The target was an EF-Tu/IF-2/RF-3 family GTPase from Pseudoalteromonas.

Target sequence: KVWEDKIVELAEALDSYIPEPERDIDKPFIMPIEDVFSIQGRGTVVTGRVEAGIINVNDEVEIVGIKETTKTTCTGVEMFRKLLDEGRAGENIGALLRGTKRDEVERGQVLAAPGTITPHTKFEAE

Starting nanobody, numbered sequentially along the chain: DVQLQESGGGLVQAGGSLRLSCAASGSLSGFGTMGWWRQAPGKEREFVARIRLFGVIELADSVKGRFTISIDSAENTLALQMNRLKPEDTAVYYCFARDGGDYWGQGTQVTVSS

Predicted complex (target, then binder):
């Protein structure tokens, strides 16, 4: 009986003593790109699971990795066949990108908030 | 993990119609693409129809005007309405979905008699 109370107190102390880690949603937006397709007259869609942060419609984002970093604007977010105002960490979404051609984006690149990912100064095939 | 189950296949005379359904056991929120592919004996699996995000519908040239693809997200079902069927439409039809990885159903046989 007393030891059960001690166990509860320890669990509560562990919760209050251990600092809460930064939540993924509070970090800068990052989404690895898993698929890419184009919509004639509307732009290029990239899909993926949002790993960190939030992307909102009208956000400026960077396409990072493999090629030189480029900037674009997210003009739409969709999940589960619903238009969204935002895509949050943990969600699988599609992001519609303004003015980006299909051949300018590929699987393996990362969509990120500007300035979040800095490519190495020596980006080589080693 | 997502499982896909097709239904609605069968034997039909040329000129007839069939409606295929595909039930998904998981959430559709993770998919960027759902669709139908088919494989006739001795041939490679070929694209038939798909729905992508933002309302994009794509159909193979061989089925345009005859097949219609639709989705009911409330029921987690994907449908393929097949009209004016031809003997060359005979195949096993597979439901397909993609969310970063590819998921396939086990297939349903469609046989069109002349």
């Amino acid at each position: 009986k007393v030891w059960e109370d001690k166990i509860v107190e320890l669990a509560e102390a562990l919760d209050s003593y251990i600092p809460e880690p930064e939540r993924d949603i509070d970090k800068p937006f990052i989404m690895p790109i898993e698929d890419v397709f184009s919509i004639q007259g509307r732009g290029t869609v990239v899909t993926g699971r949002v790993e960190a942060g939030i992307i909102n419609v009208n956000d400026e984002v960077e396409i990072v990795g493999i090629k030189e970093t480029t900037k674009t604007t997210c003009t739409g977010v969709e999940m589960f066949r619903k238009l969204l105002d935002e895509g949050r960490a943990g969600e699988n979404i599609g992001a519609l990108l303004r003015g980006t051609k299909r051949d300018e984006v590929e699987r393996g690149q990362v969509l990120a908030a500007p300035g979040t990912i800095t490519p190495h100064t020596k980006f080589e095939a080693e | 993990d997502v499982q896909l189950q097709e239904s609605g296949g069968g034997l039909v005379q040329a000129g007839g119609s069939l409606r295929l359904s595909c039930a998904a056991s998981g959430s559709l929120s993770g998919f960027g693409t759902m669709g139908w592919w088919r494989q006739a004996p001795g041939k490679e699996r070929e694209f038939v129809a798909r729905i992508r995000l933002f309302g994009v519908i794509e159909l193979a040239d061989s089925v345009k005007g005859r097949f219609t693809i639709s989705i009911d997200s409330a029921e987690n079902t994907l449908a393929l309405q097949m009209n004016r069927l031809k003997p060359e439409d005979t195949a096993v039809y597979y439901c397909f979905a993609r969310d970063g990885g590819d998921y396939w159903g086990q297939g349903t046989q469609v046989t069109v008699s002349s």

All structures and changes in binding described here were computed, and none was measured at the bench.

The first step was L28M/R98K/D99Y, and the predicted outcome was no change in affinity. In CDR3, R98 had formed a salt bridge with target D35, whereas the lysine lay near the like-charged target R107. Binder positions 28 and 99 only grazed the target before and after. The salt bridge seemed dispensable, and the starting design remained the current lead.

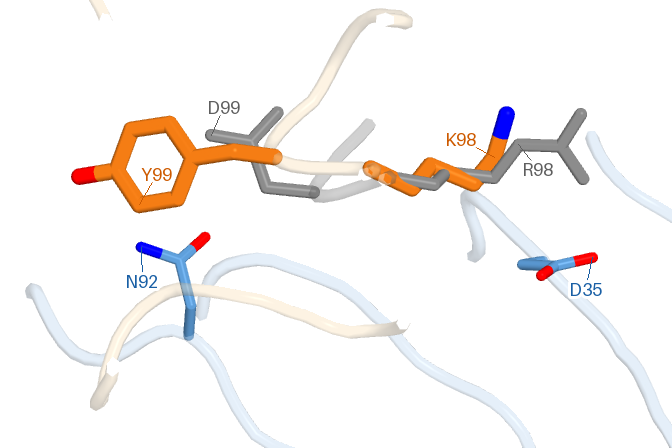
D99Y and R98K near target D35 and N92, with old side chains gray, new ones orange and target residues blue. The close-ups each come from a single predicted structure, whose polar contacts are dashed; a bond that most other predictions lack is treated as absent in the text.

Modelling G30L/F54Y/G100R showed that it hurt binding. The variant could not be placed reliably on the target. In CDR2, F54 had nestled among target I39, V45, G76, V77, E78, L83, G94 and L96, a largely hydrophobic pocket on the strands. A tyrosine hydroxyl might be hard to bury there, though replacing either glycine could also have mattered.

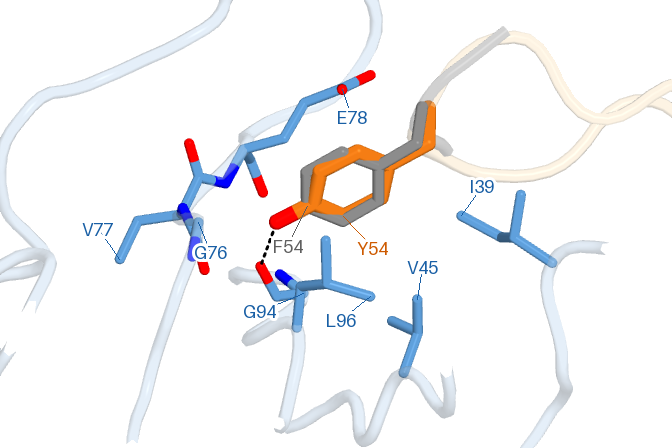
F54Y with target I39, V45, V77, E78 and L96.

Next to the current lead, L53I/F54L/G55N/R98Q was predicted to bind worse. Again no dependable pose emerged. Three swaps fell in the CDR2 stretch that met target E78. Leucine kept the hydrophobicity of binder F54 but lacked its broad ring, so poorer filling of the pocket was one plausible cause.

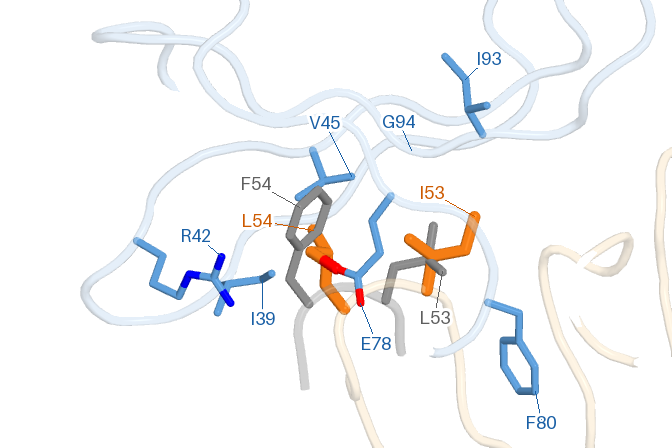
F54L and L53I with target I39, R42, V45 and E78.

The computed outcome of S29F/R52L/L53P was no real change in binding. L52 leaned on target F37 as the arginine had, and P53 traded the leucine's contact with target E78 for F37, V45 and T47. In CDR1, F29 merely brushed target F80 and R81, where serine had rested against M79 and F80. Gains and losses may have cancelled, and the swaps were not kept.

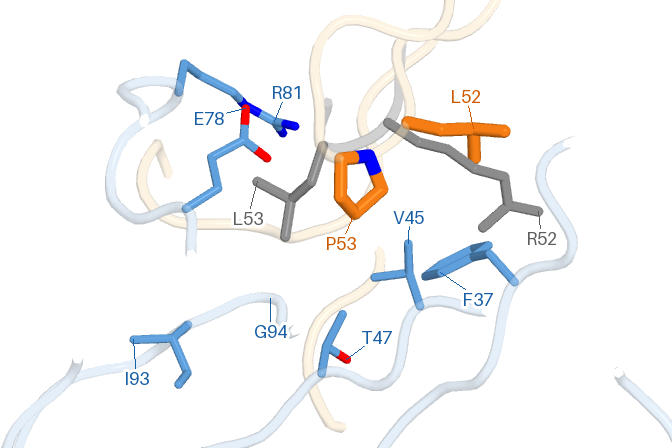
L53P and R52L with target F37, V45, T47 and E78.

For S29V/R52W/F54N, the expected binding was weaker than the current lead's. The complex was too uncertain to read new contacts from. A small, polar asparagine would be a poor match for the pocket around binder F54, although a bulky tryptophan beside target F37 might have contributed.

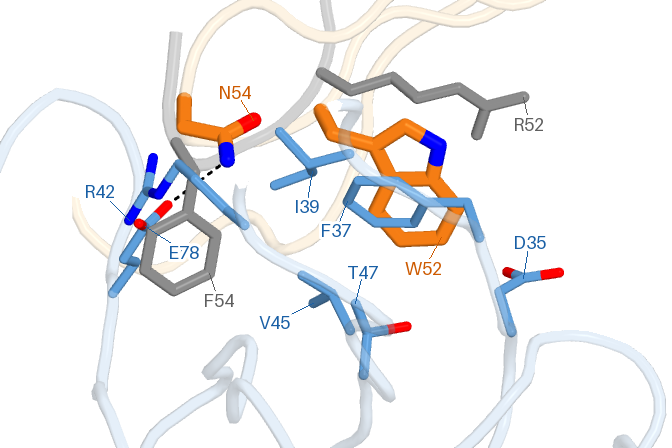
F54N and R52W with target F37, I39, V45 and E78.

According to the prediction, G32W bound better than the current lead. This CDR1 glycine had made no lasting contact, but the tryptophan lay against target E34, T47, G48, R49 and N92 and hydrogen-bonded to the G48 backbone. Nearby, the backbones of binder G30 and D99 gained hydrogen bonds to target N92, and binder L53 reached I93. The large ring apparently covered unused surface and steadied the surrounding loops. This became the current lead.

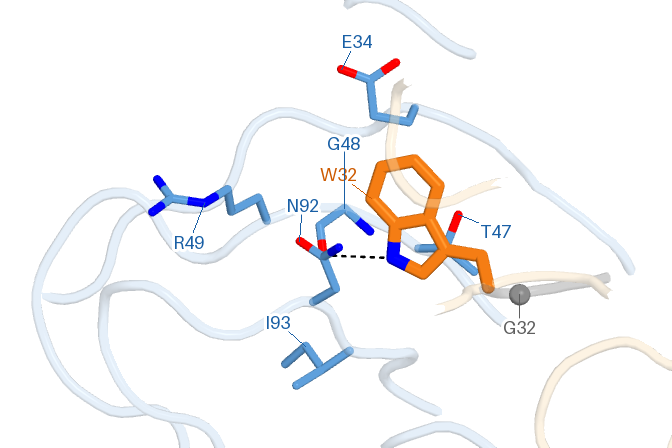
G32W with target E34, T47, G48, R49 and N92.

The next step, S29L, gave no predicted change in affinity. The serine had touched target M79 and shared a main-chain hydrogen bond with F80. Leucine kept M79 and added K82 but lost that bond, seemingly an even trade, and it was not retained.

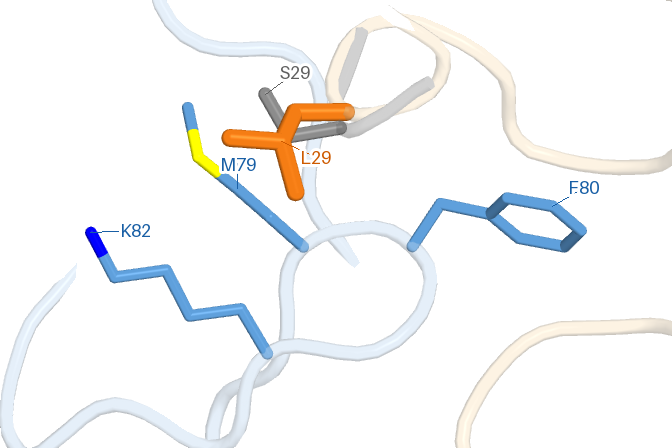
S29L with target M79, F80 and K82.

When S29G/R52K/F54V/R98E was evaluated, it hurt predicted binding badly. No credible pose was found. In the current lead, R52 had paired with target D35 and rested on F37, while F54 filled its pocket. Valine was probably too short to replace that ring, but the four swaps could not be separated.

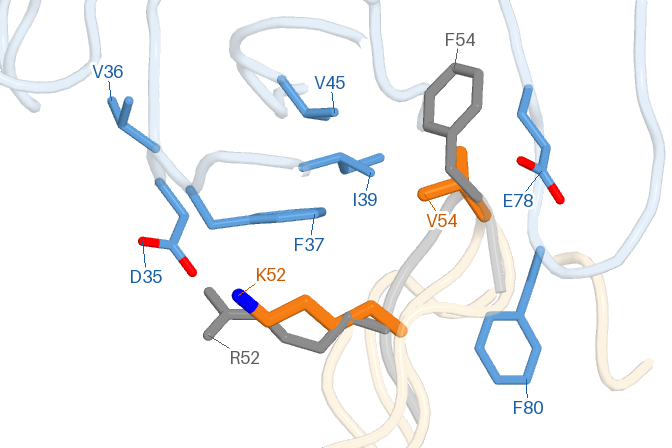
F54V and R52K, with the variant laid onto the earlier design's pose, near target D35, F37, I39 and V45.

Compared with the current lead, G30R/T33V/L53P/R98H bound better in the model. P53 moved onto target F37, where leucine had met F80 and I93, and its neighbour F54 added target A95. Binder L28 gained target F80 as I51 lost it. R30 preserved the backbone hydrogen bond to target N92, while V33 and H98 made no steady contact. Removing the arginine beside target R107 may have eased repulsion, and proline may have braced CDR2. All four swaps were carried forward.

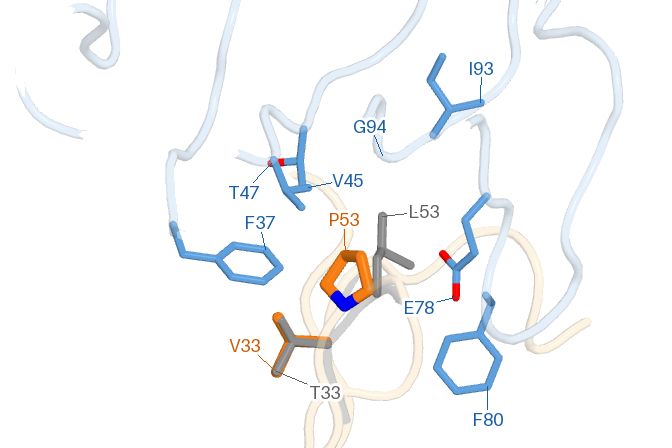
L53P and T33V with target F37, V45, T47, F80 and I93.

The predicted outcome of L28I/F54L/G100D was a large loss of binding. The model could not settle on a pose. Binder L28 had rested on target F80, and G100 had skimmed E34, where an aspartate could be repelled. Still, a second setback involving F54L pointed toward the missing ring.

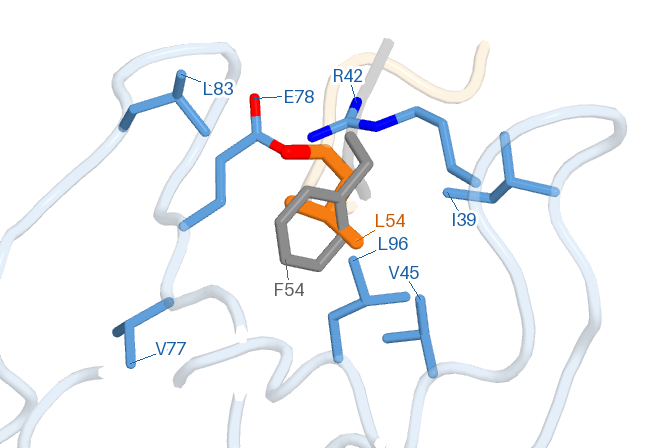
F54L with target I39, V45, V77, L83 and L96.

For L28I/M34L/R52L, binding was expected to be far stronger than the current lead's. The nanobody shifted on the target. Binder positions 28 and 34 let go of target F80, which R30 took up, and W32 moved from target E34 and G48 onto F37. Position 52 gave up its F37 contact and D35 salt bridge, and the backbones of L52 and F31 now hydrogen-bonded to target R81.

The benefit probably came from this reseating as a whole, since R52L had been part of a neutral step and L28I part of a damaging one. The variant became the current lead.

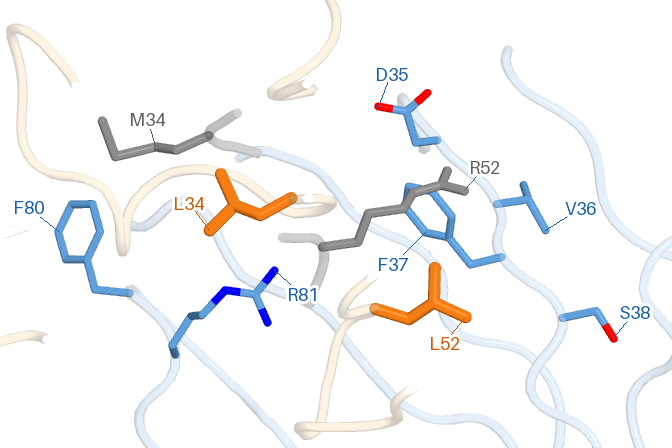
R52L and M34L with target D35, F37, F80 and R81.

According to the model, S29L/V56A/D99F bound better than the current lead. L29 lay against target F80 and R81, as serine had, and A56 still touched target I39. F99 rested on target N92, whereas the aspartate had hovered near D35. Removing an acid from beside another acid may have helped, as might a larger nonpolar surface at 29 in the shifted pose. All three swaps were kept.

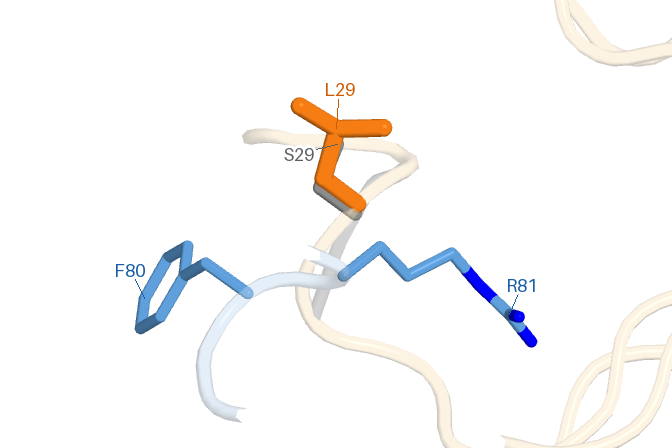
S29L with target F80 and R81.

Then came L52D/A56P/G101R, with a large predicted loss of affinity. The pose moved, and binder positions 51 and 52 both lost their backbone hydrogen bonds to target R81. D52 only grazed that arginine despite its complementary charge, P56 left target I39, and R101 found no partner. A charge at 52 or a rigid proline at 56 may have disturbed the shape of CDR2.

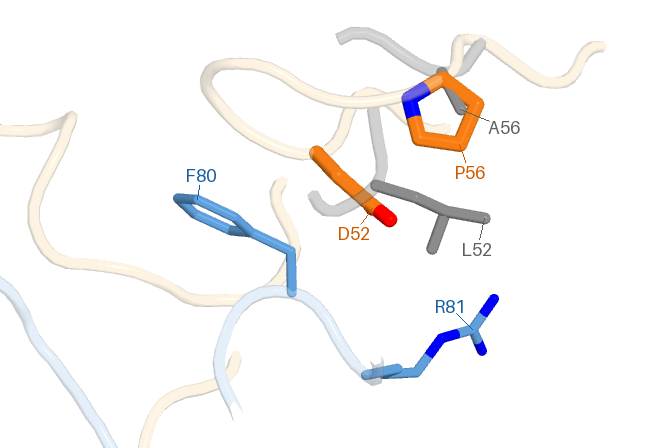
L52D and A56P, with the old binder laid onto the new pose, near target F80 and R81.

In the modelled complex, S27K/F31R/H98S hurt binding severely. H98 had by now been lying against target D35 and hydrogen-bonding to it, and the shorter serine did neither. R31 kept the backbone bond to target R81, but binder L29 lost F80 and K27 made no steady contact. Two added positive charges in a loop facing target R81 may have compounded the loss at D35.

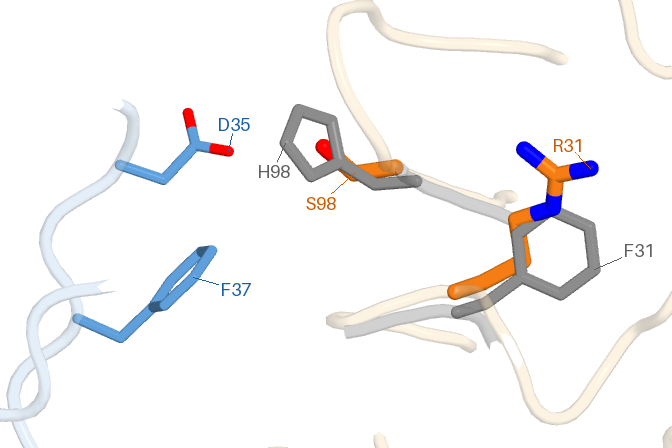
F31R and H98S with target D35 and F37.

Set beside the current lead, F99I was predicted to bind equally well. Isoleucine lost the ring's contact with target N92, while binder H98 picked up target F37. Either that compensated or the N92 contact was worth little. The current lead kept F99.

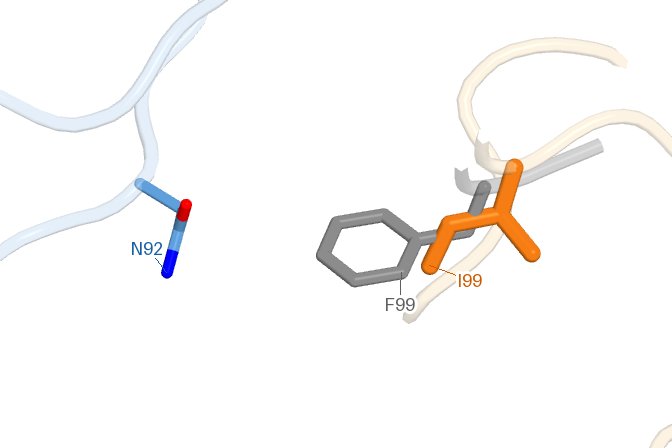
F99I with target N92.

The computed outcome of L29Y/I51S/H98F was a loss of binding. F98 touched target D35 and F37 but could not supply histidine's hydrogen bond. Y29 held target R81 without F80, and binder P53 and F99 lost target F37 and N92, respectively. S51 added a hydrogen bond to target R81, evidently too little to offset the rest.

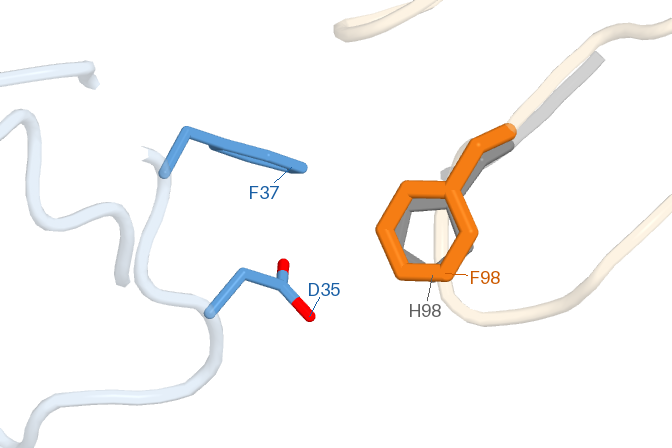
H98F with target D35 and F37.

For L29I/W32H/L52Y, the expectation was weaker binding than the current lead's. H32 kept target T47, I93 and the backbone bond to R81 but lost tryptophan's reach to F37, N92 and G94. Y52 gained target F37 and I39, and I29 touched the same residues as leucine. The smaller ring at 32 was the likeliest cause, though it was not tested alone.

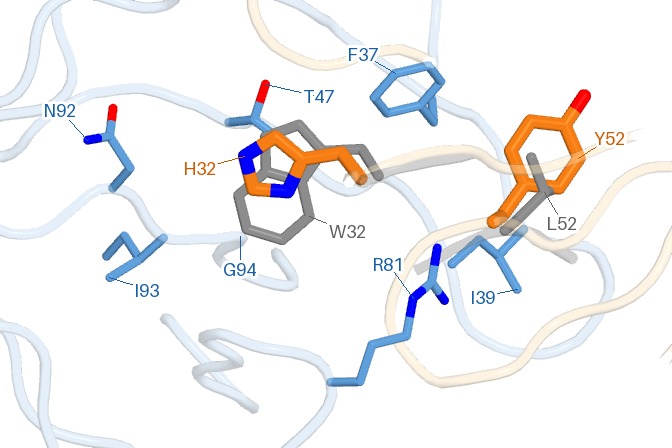
W32H and L52Y with target F37, I39, T47, N92 and G94.

The best design overall was the one completed by S29L/V56A/D99F, which also carried L28I/G30R/G32W/T33V/M34L/R52L/L53P/R98H. It had a confidently modelled interface and was predicted to bind far better than the starting nanobody.

Its sequence: DVQLQESGGGLVQAGGSLRLSCAASGSILRFWVLGWWRQAPGKEREFVARILPFGAIELADSVKGRFTISIDSAENTLALQMNRLKPEDTAVYYCFAHFGGDYWGQGTQVTVSS

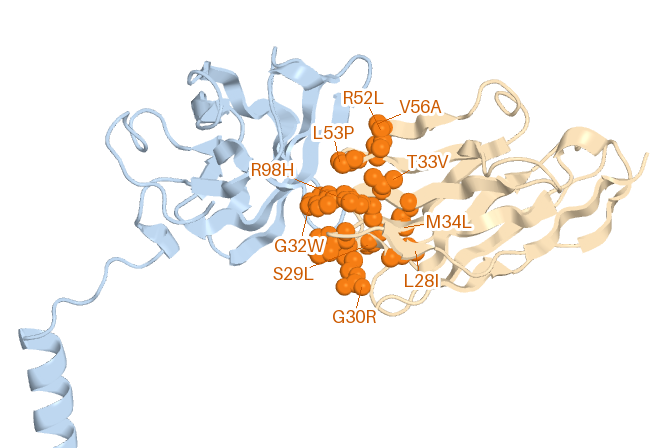
The final complex, with the target pale blue, the binder pale orange and side chains that differ from the start as orange spheres.

Taken together, the predictions favored two large aromatic anchors on the target's strands. Binder F54 filled the pocket around target I39, V45, V77, L83 and L96. Every variant that replaced it with tyrosine, leucine, asparagine or valine fared worse, although each carried other swaps. Binder W32, the only swap shown to help on its own, covered target F37, T47 and N92 to G94. Nonpolar side chains suited the surface around these anchors, with binder V33 and P53 on target F37 and a small A56 on I39.

At the edges, the predictions favored a pose in which binder L29 and R30 lay against target F80 while the backbones of residues 31, 32, 51 and 52 hydrogen-bonded to target R81. Leucine suited binder position 52, a hydrogen-bonding histidine at 98 suited target D35, and either phenylalanine or isoleucine served at 99. The changes to avoid were replacing F54, shrinking W32 and giving up the hydrogen bond from H98. With less certainty, the predictions also argued against aspartate at 52, proline at 56 and added positive charge at 27 and 31.